User: The target is a Burkholderia transcriptional regulator: MDAMAFWKAVGSKKVVEVCDAAETTFPYFKHIAHGRKRPSYDLAKKLSEHGTRITGQTMDIITLLEGPKRGAA

The starting nanobody, numbered sequentially, is: AVQLQASGGGFVQPGGSLRLSCAASGFTSNEGRRGWFRQAPGKEREFVSYIWLYFDETYYADSVKGRFTISRDNSKNTVYLQMNSLRAEDTATYYCAKITYLTSAVRVSNAKYWGQGTQVTVSS

The predicted pose of the binder on its target:
């Protein structure tokens, strides 16, 4: 799932837990989820791995790197 | 290197009070949990208290609940531990660290950026 779908599925409190583990911030995650910024590969990997470990829900690394598509097709 | 430096220790009599400070350098104060740990000679380092910075949520070990209060300065990268009603059993080196994640318990292995500790000695 993408970052926005993950956030909606698990809620903000769980996202903050995942961000803490990935050593990033919730504001930066929000930028990723809205497509304003793209994570490095290392950060995308940490977000995916810790997200799955903490919540059981998986953010796809390639989707994180590509960001949400413009004008959703 | 990023480290969390504890200060404010000293010698006090039983029933006394001390306020410890935890200062960070090299990162913002709004991420993760800032935790206090302590280690008495010959004992393992143990959890004392944390604050989950994003939510301002606090948690205390049972041995210090009601006597210690963790807080932070919103304008500074500093967390405090107010220690009241001190006992001889509170004698230890106190450390602060960042707790990156929790499982079922707060563990030393989940904490990072250890700096030097500060000695607290409670003796009559």
């Amino acid at each position: 799932m993408d970052a926005m779908a993950f956030w909606k599925a698990v809620g903000s409190k769980k996202v903050v837990e995942v961000c803490d583990a990935a050593e990033t911030t919730f504001p930066y995650f929000k930028h990723i989820a809205h497509g304003r910024k793209r994570p490095s590969y290392d950060l995308a990997k940490k977000l995916s791995e810790h997200g799955t470990r903490i919540t059981g829900q998986t953010m796809d690394i390639i989707t994180l790197l590509e960001g949400p598509k413009r004008g959703a097709a | 290197a990023v480290q969390l430096q504890a200060s404010g220790g000293g010698f006090v009599q039983p029933g006394g009070s001390l306020r410890l400070s935890c200062a960070a350098s090299g990162f913002t104060s709004n991420e993760g949990r800032r935790g206090w740990f302590r280690q008495a000679p010959g004992k393992e380092r143990e959890f004392v208290s944390y604050i989950w910075l994003y939510f301002d949520e606090t948690y205390y070990a049972d041995s210090v609940k009601g006597r210690f209060t963790i807080s932070r300065d919103n304008s500074k990268n500093t967390v405090y531990l107010q220690m009241n009603s001190l006992r001889a059993e509170d004698t230890a080196t106190y450390y602060c660290a960042k707790i990156t994640y929790l499982t079922s318990a707060v563990r030393v292995s989940n904490a990072k950026y250890w700096g030097q500790g500060t000695q607290v000695t409670v003796s009559s």

Reply: All structures and binding effects here are predictions, not experimental findings.

User: Would E31→F with Y54→I make the binder better?

Reply: Probably not; it looks far worse. Binder E31 rests against target T25, and binder Y54 against target V16 and F26. The variant has no reliable pose, so contacts cannot show which swap is responsible.

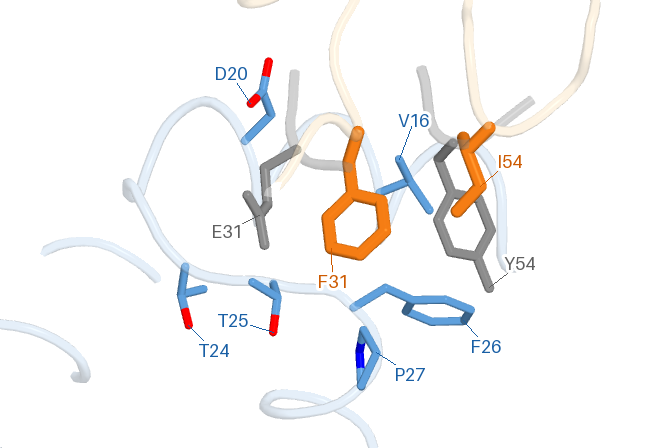
E31→F and Y54→I near target V16, T25 and F26, with old side chains gray, new ones orange and target residues blue. Each close-up shows one of several predicted models, with close polar atoms joined by dashes; the text goes by what most predictions agree on, which may be fewer bonds.

User: What's the binding verdict on S29→P, E31→S and R107→S?

Reply: Favorable: stronger predicted binding, so all three carry forward. In CDR1, S31 only grazes target D20 and T24, where glutamate leaned on T25. Removing a negative charge near D20 may help, though the other swaps could contribute without steady target contacts.

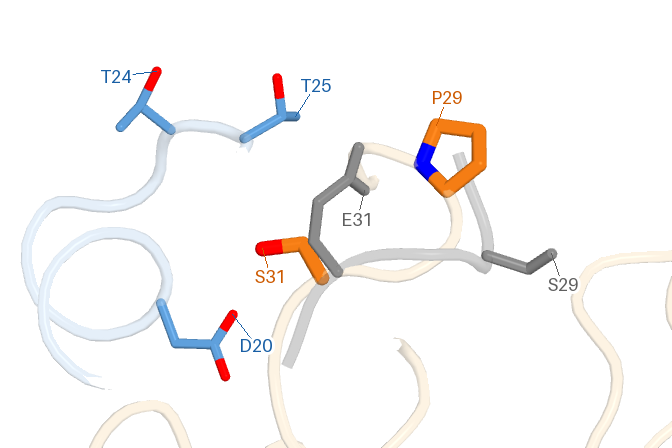
E31→S and S29→P with target D20, T24 and T25.

User: If the best design so far acquires T28→P and A111→V, which way does binding move?

Reply: Upward, most likely, and both are kept. Binder position 28 trades packing on target T25 for light contact with E23 and T25, while binder Y101 leaves target A21. Position 111 has no steady contact. Proline may stiffen CDR1, but this design cannot separate the swaps.

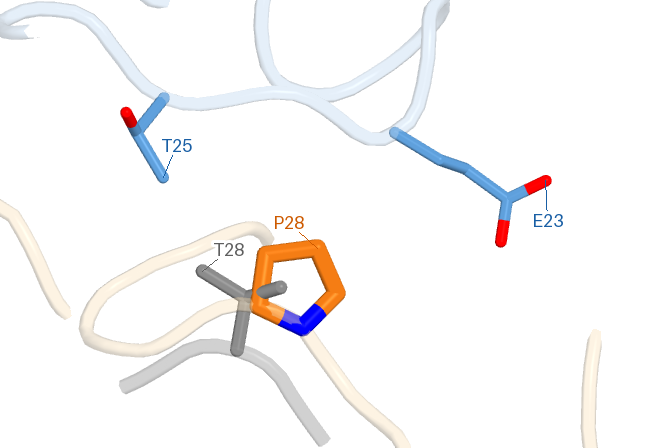
T28→P with target E23 and T25.

User: Is the binder worse after Y54→T and L102→K?

Reply: Yes, it is predicted to bind far worse, with no dependable pose. Threonine may be too small to replace the ring against target V16 and F26. Binder L102 only brushes target E17, but its swap could also matter.

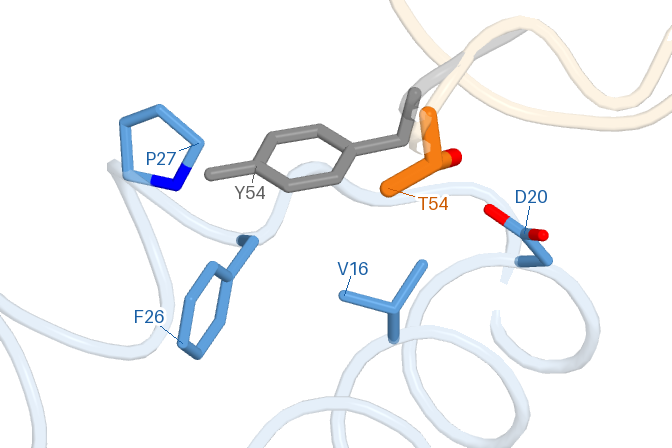
Y54→T, laid onto the earlier design's pose, with target V16 and F26.

User: Tell me plainly whether S31→F, I99→L and S104→G help or harm.

Reply: They harm predicted binding greatly. Binder S31 hydrogen-bonds to target T24's backbone, whereas phenylalanine spreads over D20, E23, T24 and T25. Its bulk may displace the loops, since binder G32 and T100 lose their backbone hydrogen bonds to target D20 and A21. Positions 99 and 104 make no lasting contact.

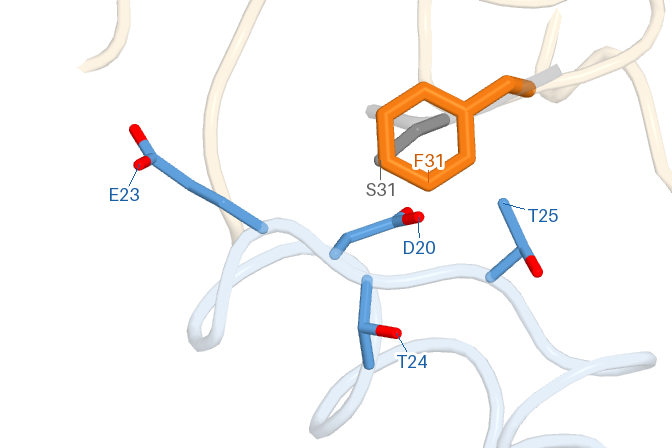
S31→F with target D20, E23, T24 and T25.

User: Would K112→R with Y113→N improve the binder?

Reply: Probably not; it looks much worse. In CDR3, arginine keeps the salt bridge to target E23, but asparagine loses tyrosine's hydrogen bond and packing there. Binder T100 also releases target A21 and E23. The lost ring is a plausible cause, though arginine may contribute.

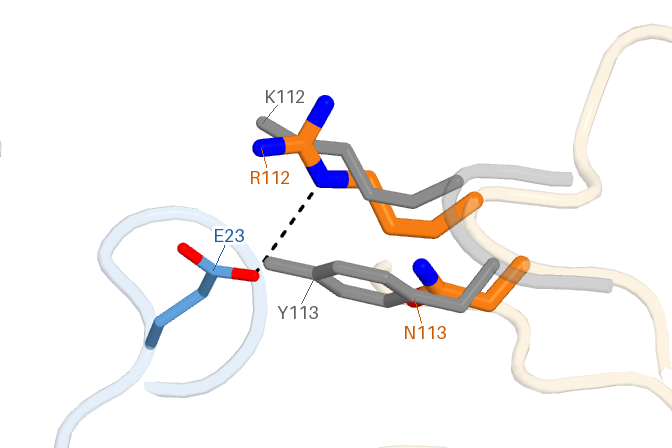
K112→R and Y113→N with target E23.

User: What's the verdict on N110→D?

Reply: Favorable: stronger computed binding, making this the best design so far. Neither residue at this CDR3 position steadily touches the target, so contacts do not explain the gain.

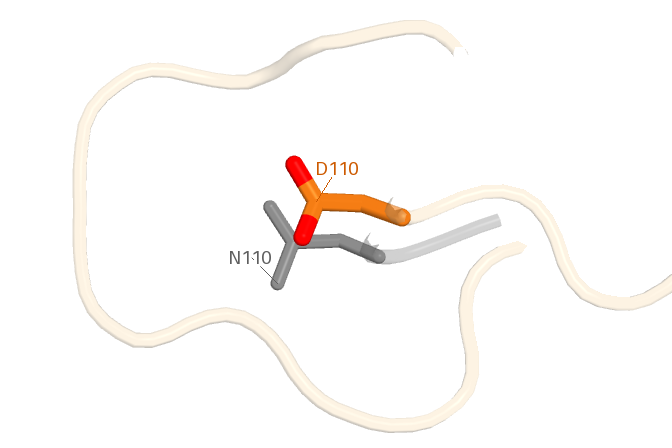
N110→D, with no target residue close enough to draw.

User: Suppose that design acquires P28→T, W52→Y and Y54→F. Where does binding go?

Reply: Sharply downward, most likely. In CDR2, W52 lies against target K13 and E17 and hydrogen-bonds to D20, while tyrosine offers only a hydrogen bond to E17. Binder F54 still covers target V16 and F26. Position 28 trades packing on target E23 and T24 for T25 contact and a bond to E23's backbone. Losing tryptophan's broad ring may matter, but is not isolated.

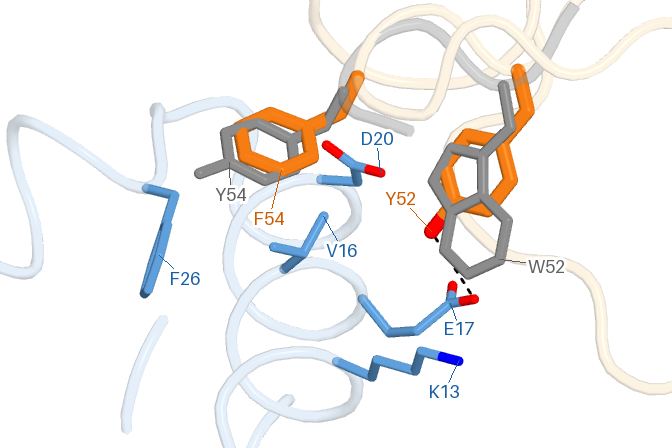
W52→Y and Y54→F with target K13, V16, E17, D20 and F26.

User: Is the binder worse after Y101→A than the best design so far?

Reply: No, predicted binding is about the same, and Y101 stays. Its ring sits against target R53 and I54, while alanine just skims A21 and R53, suggesting that this packing adds little.

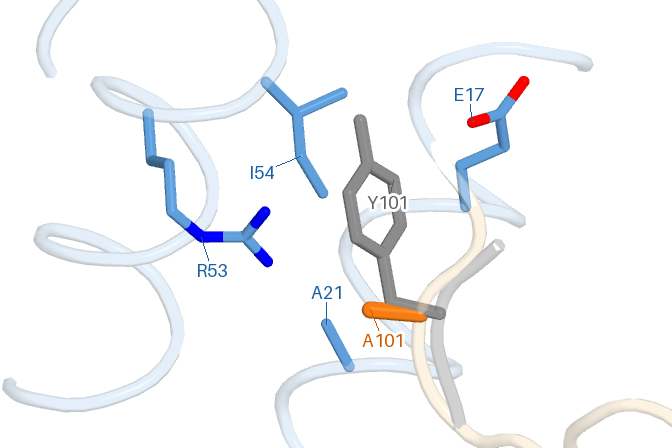
Y101→A with target A21, R53 and I54.

User: Plainly, does K112→S help or harm?

Reply: It harms modelled binding severely. Serine loses the salt bridge to target E23, binder T100 and Y113 stop packing there, and T100 loses its backbone bond to target A21. Binder K98 pairs with E23 instead, apparently without compensating. K112's long, positive side chain may hold CDR3 in place.

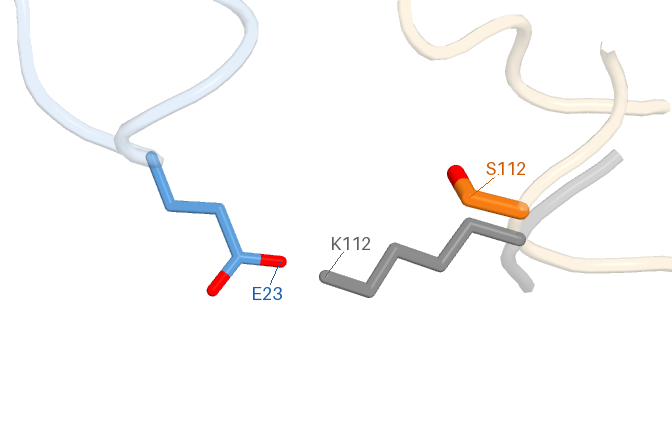
K112→S with target E23.

User: Would Y54→W with K112→Q make it better?

Reply: Probably not; it looks far worse. Tryptophan keeps target V16 and F26 and adds P27. Neutral glutamine bonds to target A21's backbone instead of pairing with E23, and binder S31 and T100 lose their hydrogen bonds, although other contacts form. The missing charge is a likely contributor, as with serine.

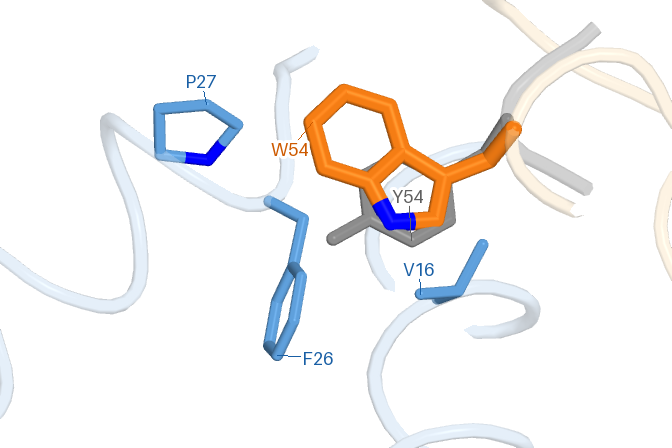
Y54→W with target V16, F26 and P27.

User: What's the binding verdict on P28→N?

Reply: Unfavorable: weaker predicted binding. Proline nestles against target E23 and T24, whereas asparagine lies against T25. The rigid ring probably fits this target loop better or steadies CDR1.

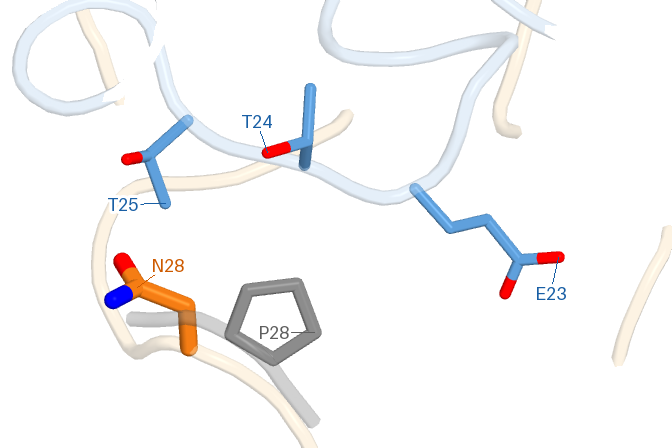
P28→N with target E23, T24 and T25.

User: With R33→Y, F55→Y and Y113→M, which way would binding move?

Reply: Far downward, most likely, and no trustworthy pose emerges. Beforehand, binder R33 grazes target D20, binder F55 covers target K13 and V16, and binder Y113 holds target E23. Methionine cannot donate tyrosine's hydrogen bond, but any of the three could be responsible.

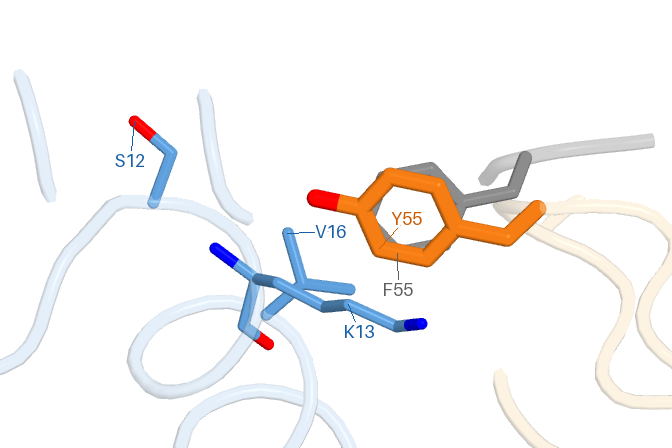
F55→Y with target S12, K13 and V16.

User: Is the binder worse after P28→L and R33→Q?

Reply: Yes, it is expected to bind much worse. The swaps remove the proline against target E23 and T24 and a positive charge near target D20. Either might matter, but the pose is too uncertain to say.

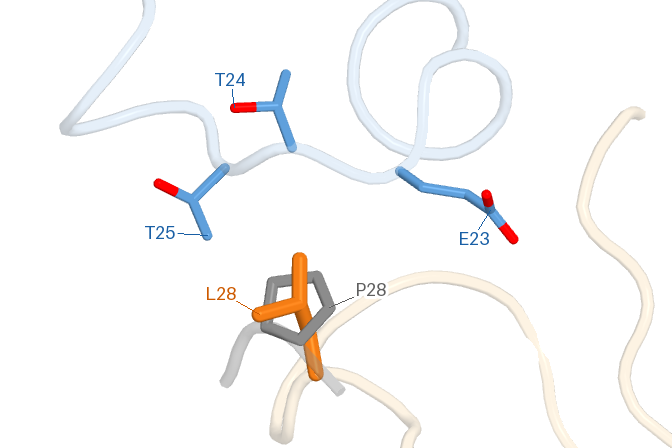
P28→L with target E23, T24 and T25.

User: Tell me whether D56→G, T100→G and L102→I help or harm.

Reply: They harm computed binding badly. Binder G100 lacks threonine's packing on target E23 and its backbone bond to A21, perhaps because glycine loosens CDR3. Binder Y101 shifts from target R53 to K14 and E17. Positions 56 and 102 have no stable contact before or after, though indirect effects remain possible.

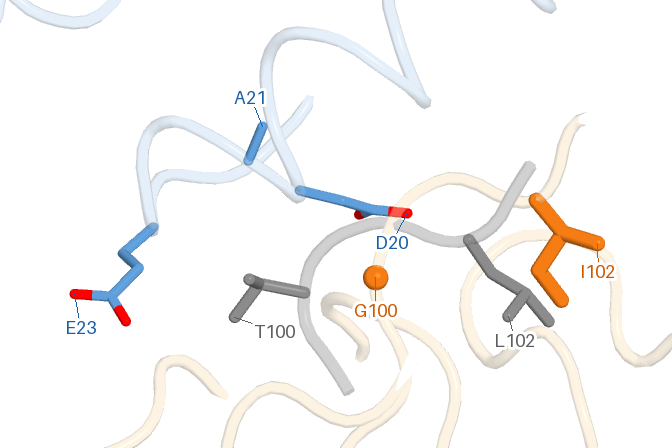
T100→G and L102→I with target D20, A21 and E23.

User: Would S31→F, Y54→I and D110→E make a better binder?

Reply: Probably not; it looks far worse, with no convincing pose. The swaps remove the hydroxyl bonded to target T24 and the ring against target V16 and F26, while binder D110 has no steady contact to lose. Their separate effects are unknown.

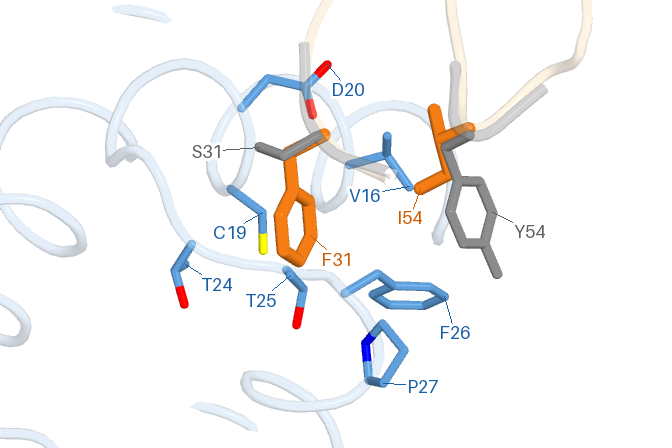
S31→F and Y54→I, laid onto the earlier design's pose, with target V16, T24 and F26.

User: What's the verdict on L102→P, S104→G and K112→D?

Reply: Unfavorable: much weaker predicted binding. Aspartate loses the salt bridge to target E23 and may repel it, and binder T100 again releases target A21 and E23. Positions 102 and 104 make no lasting contact, but proline and glycine could reshape CDR3.

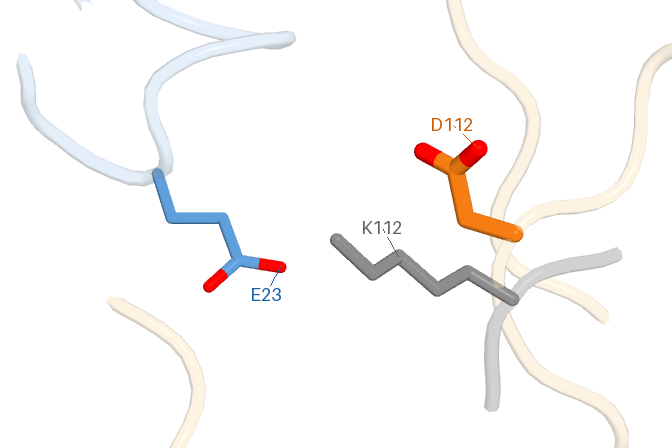
K112→D with target E23.

User: Which design is best overall, and what does this target want?

Reply: The best carries T28→P, S29→P, E31→S, R107→S, N110→D and A111→V. It is predicted to bind far better than the start, with a confidently modelled interface: AVQLQASGGGFVQPGGSLRLSCAASGFPPNSGRRGWFRQAPGKEREFVSYIWLYFDETYYADSVKGRFTISRDNSKNTVYLQMNSLRAEDTATYYCAKITYLTSAVSVSDVKYWGQGTQVTVSS

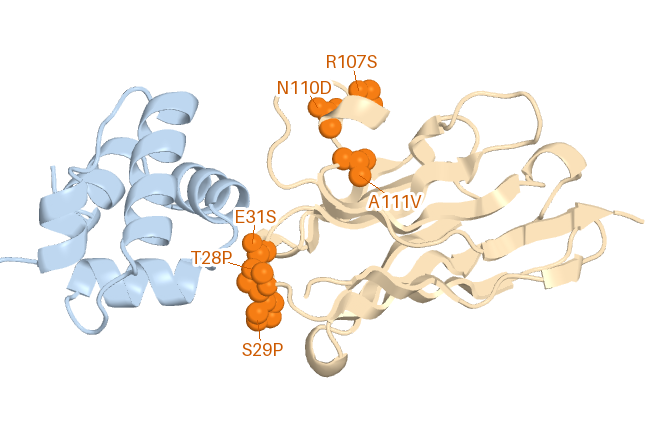
The final complex, with the target pale blue, the binder pale orange and changed side chains as orange spheres.

The predictions favor a binder that surrounds target E23, using positive K112 for a salt bridge, Y113 for a hydrogen bond and packing, and T100 for packing beside its backbone bond to target A21. In CDR1, they favor rigid P28 and small, polar S31 against target T24, with binder G32's backbone bonded to target D20.

Along the target helix, they favor aromatic rings: binder W52, Y54 and F55 cover target K13, V16, E17 and nearby F26, while binder E57, never varied, pairs with target K13.

Single swaps support binder K112, P28 and D110 and suggest that Y101's ring is dispensable; the other preferences rest on contacts and combined swaps. The predictions argue against removing the positive charge at 112 and, less certainly, against bulk at 31, glycine at 100, a smaller ring at 52, or nonaromatic side chains at 54 and 113.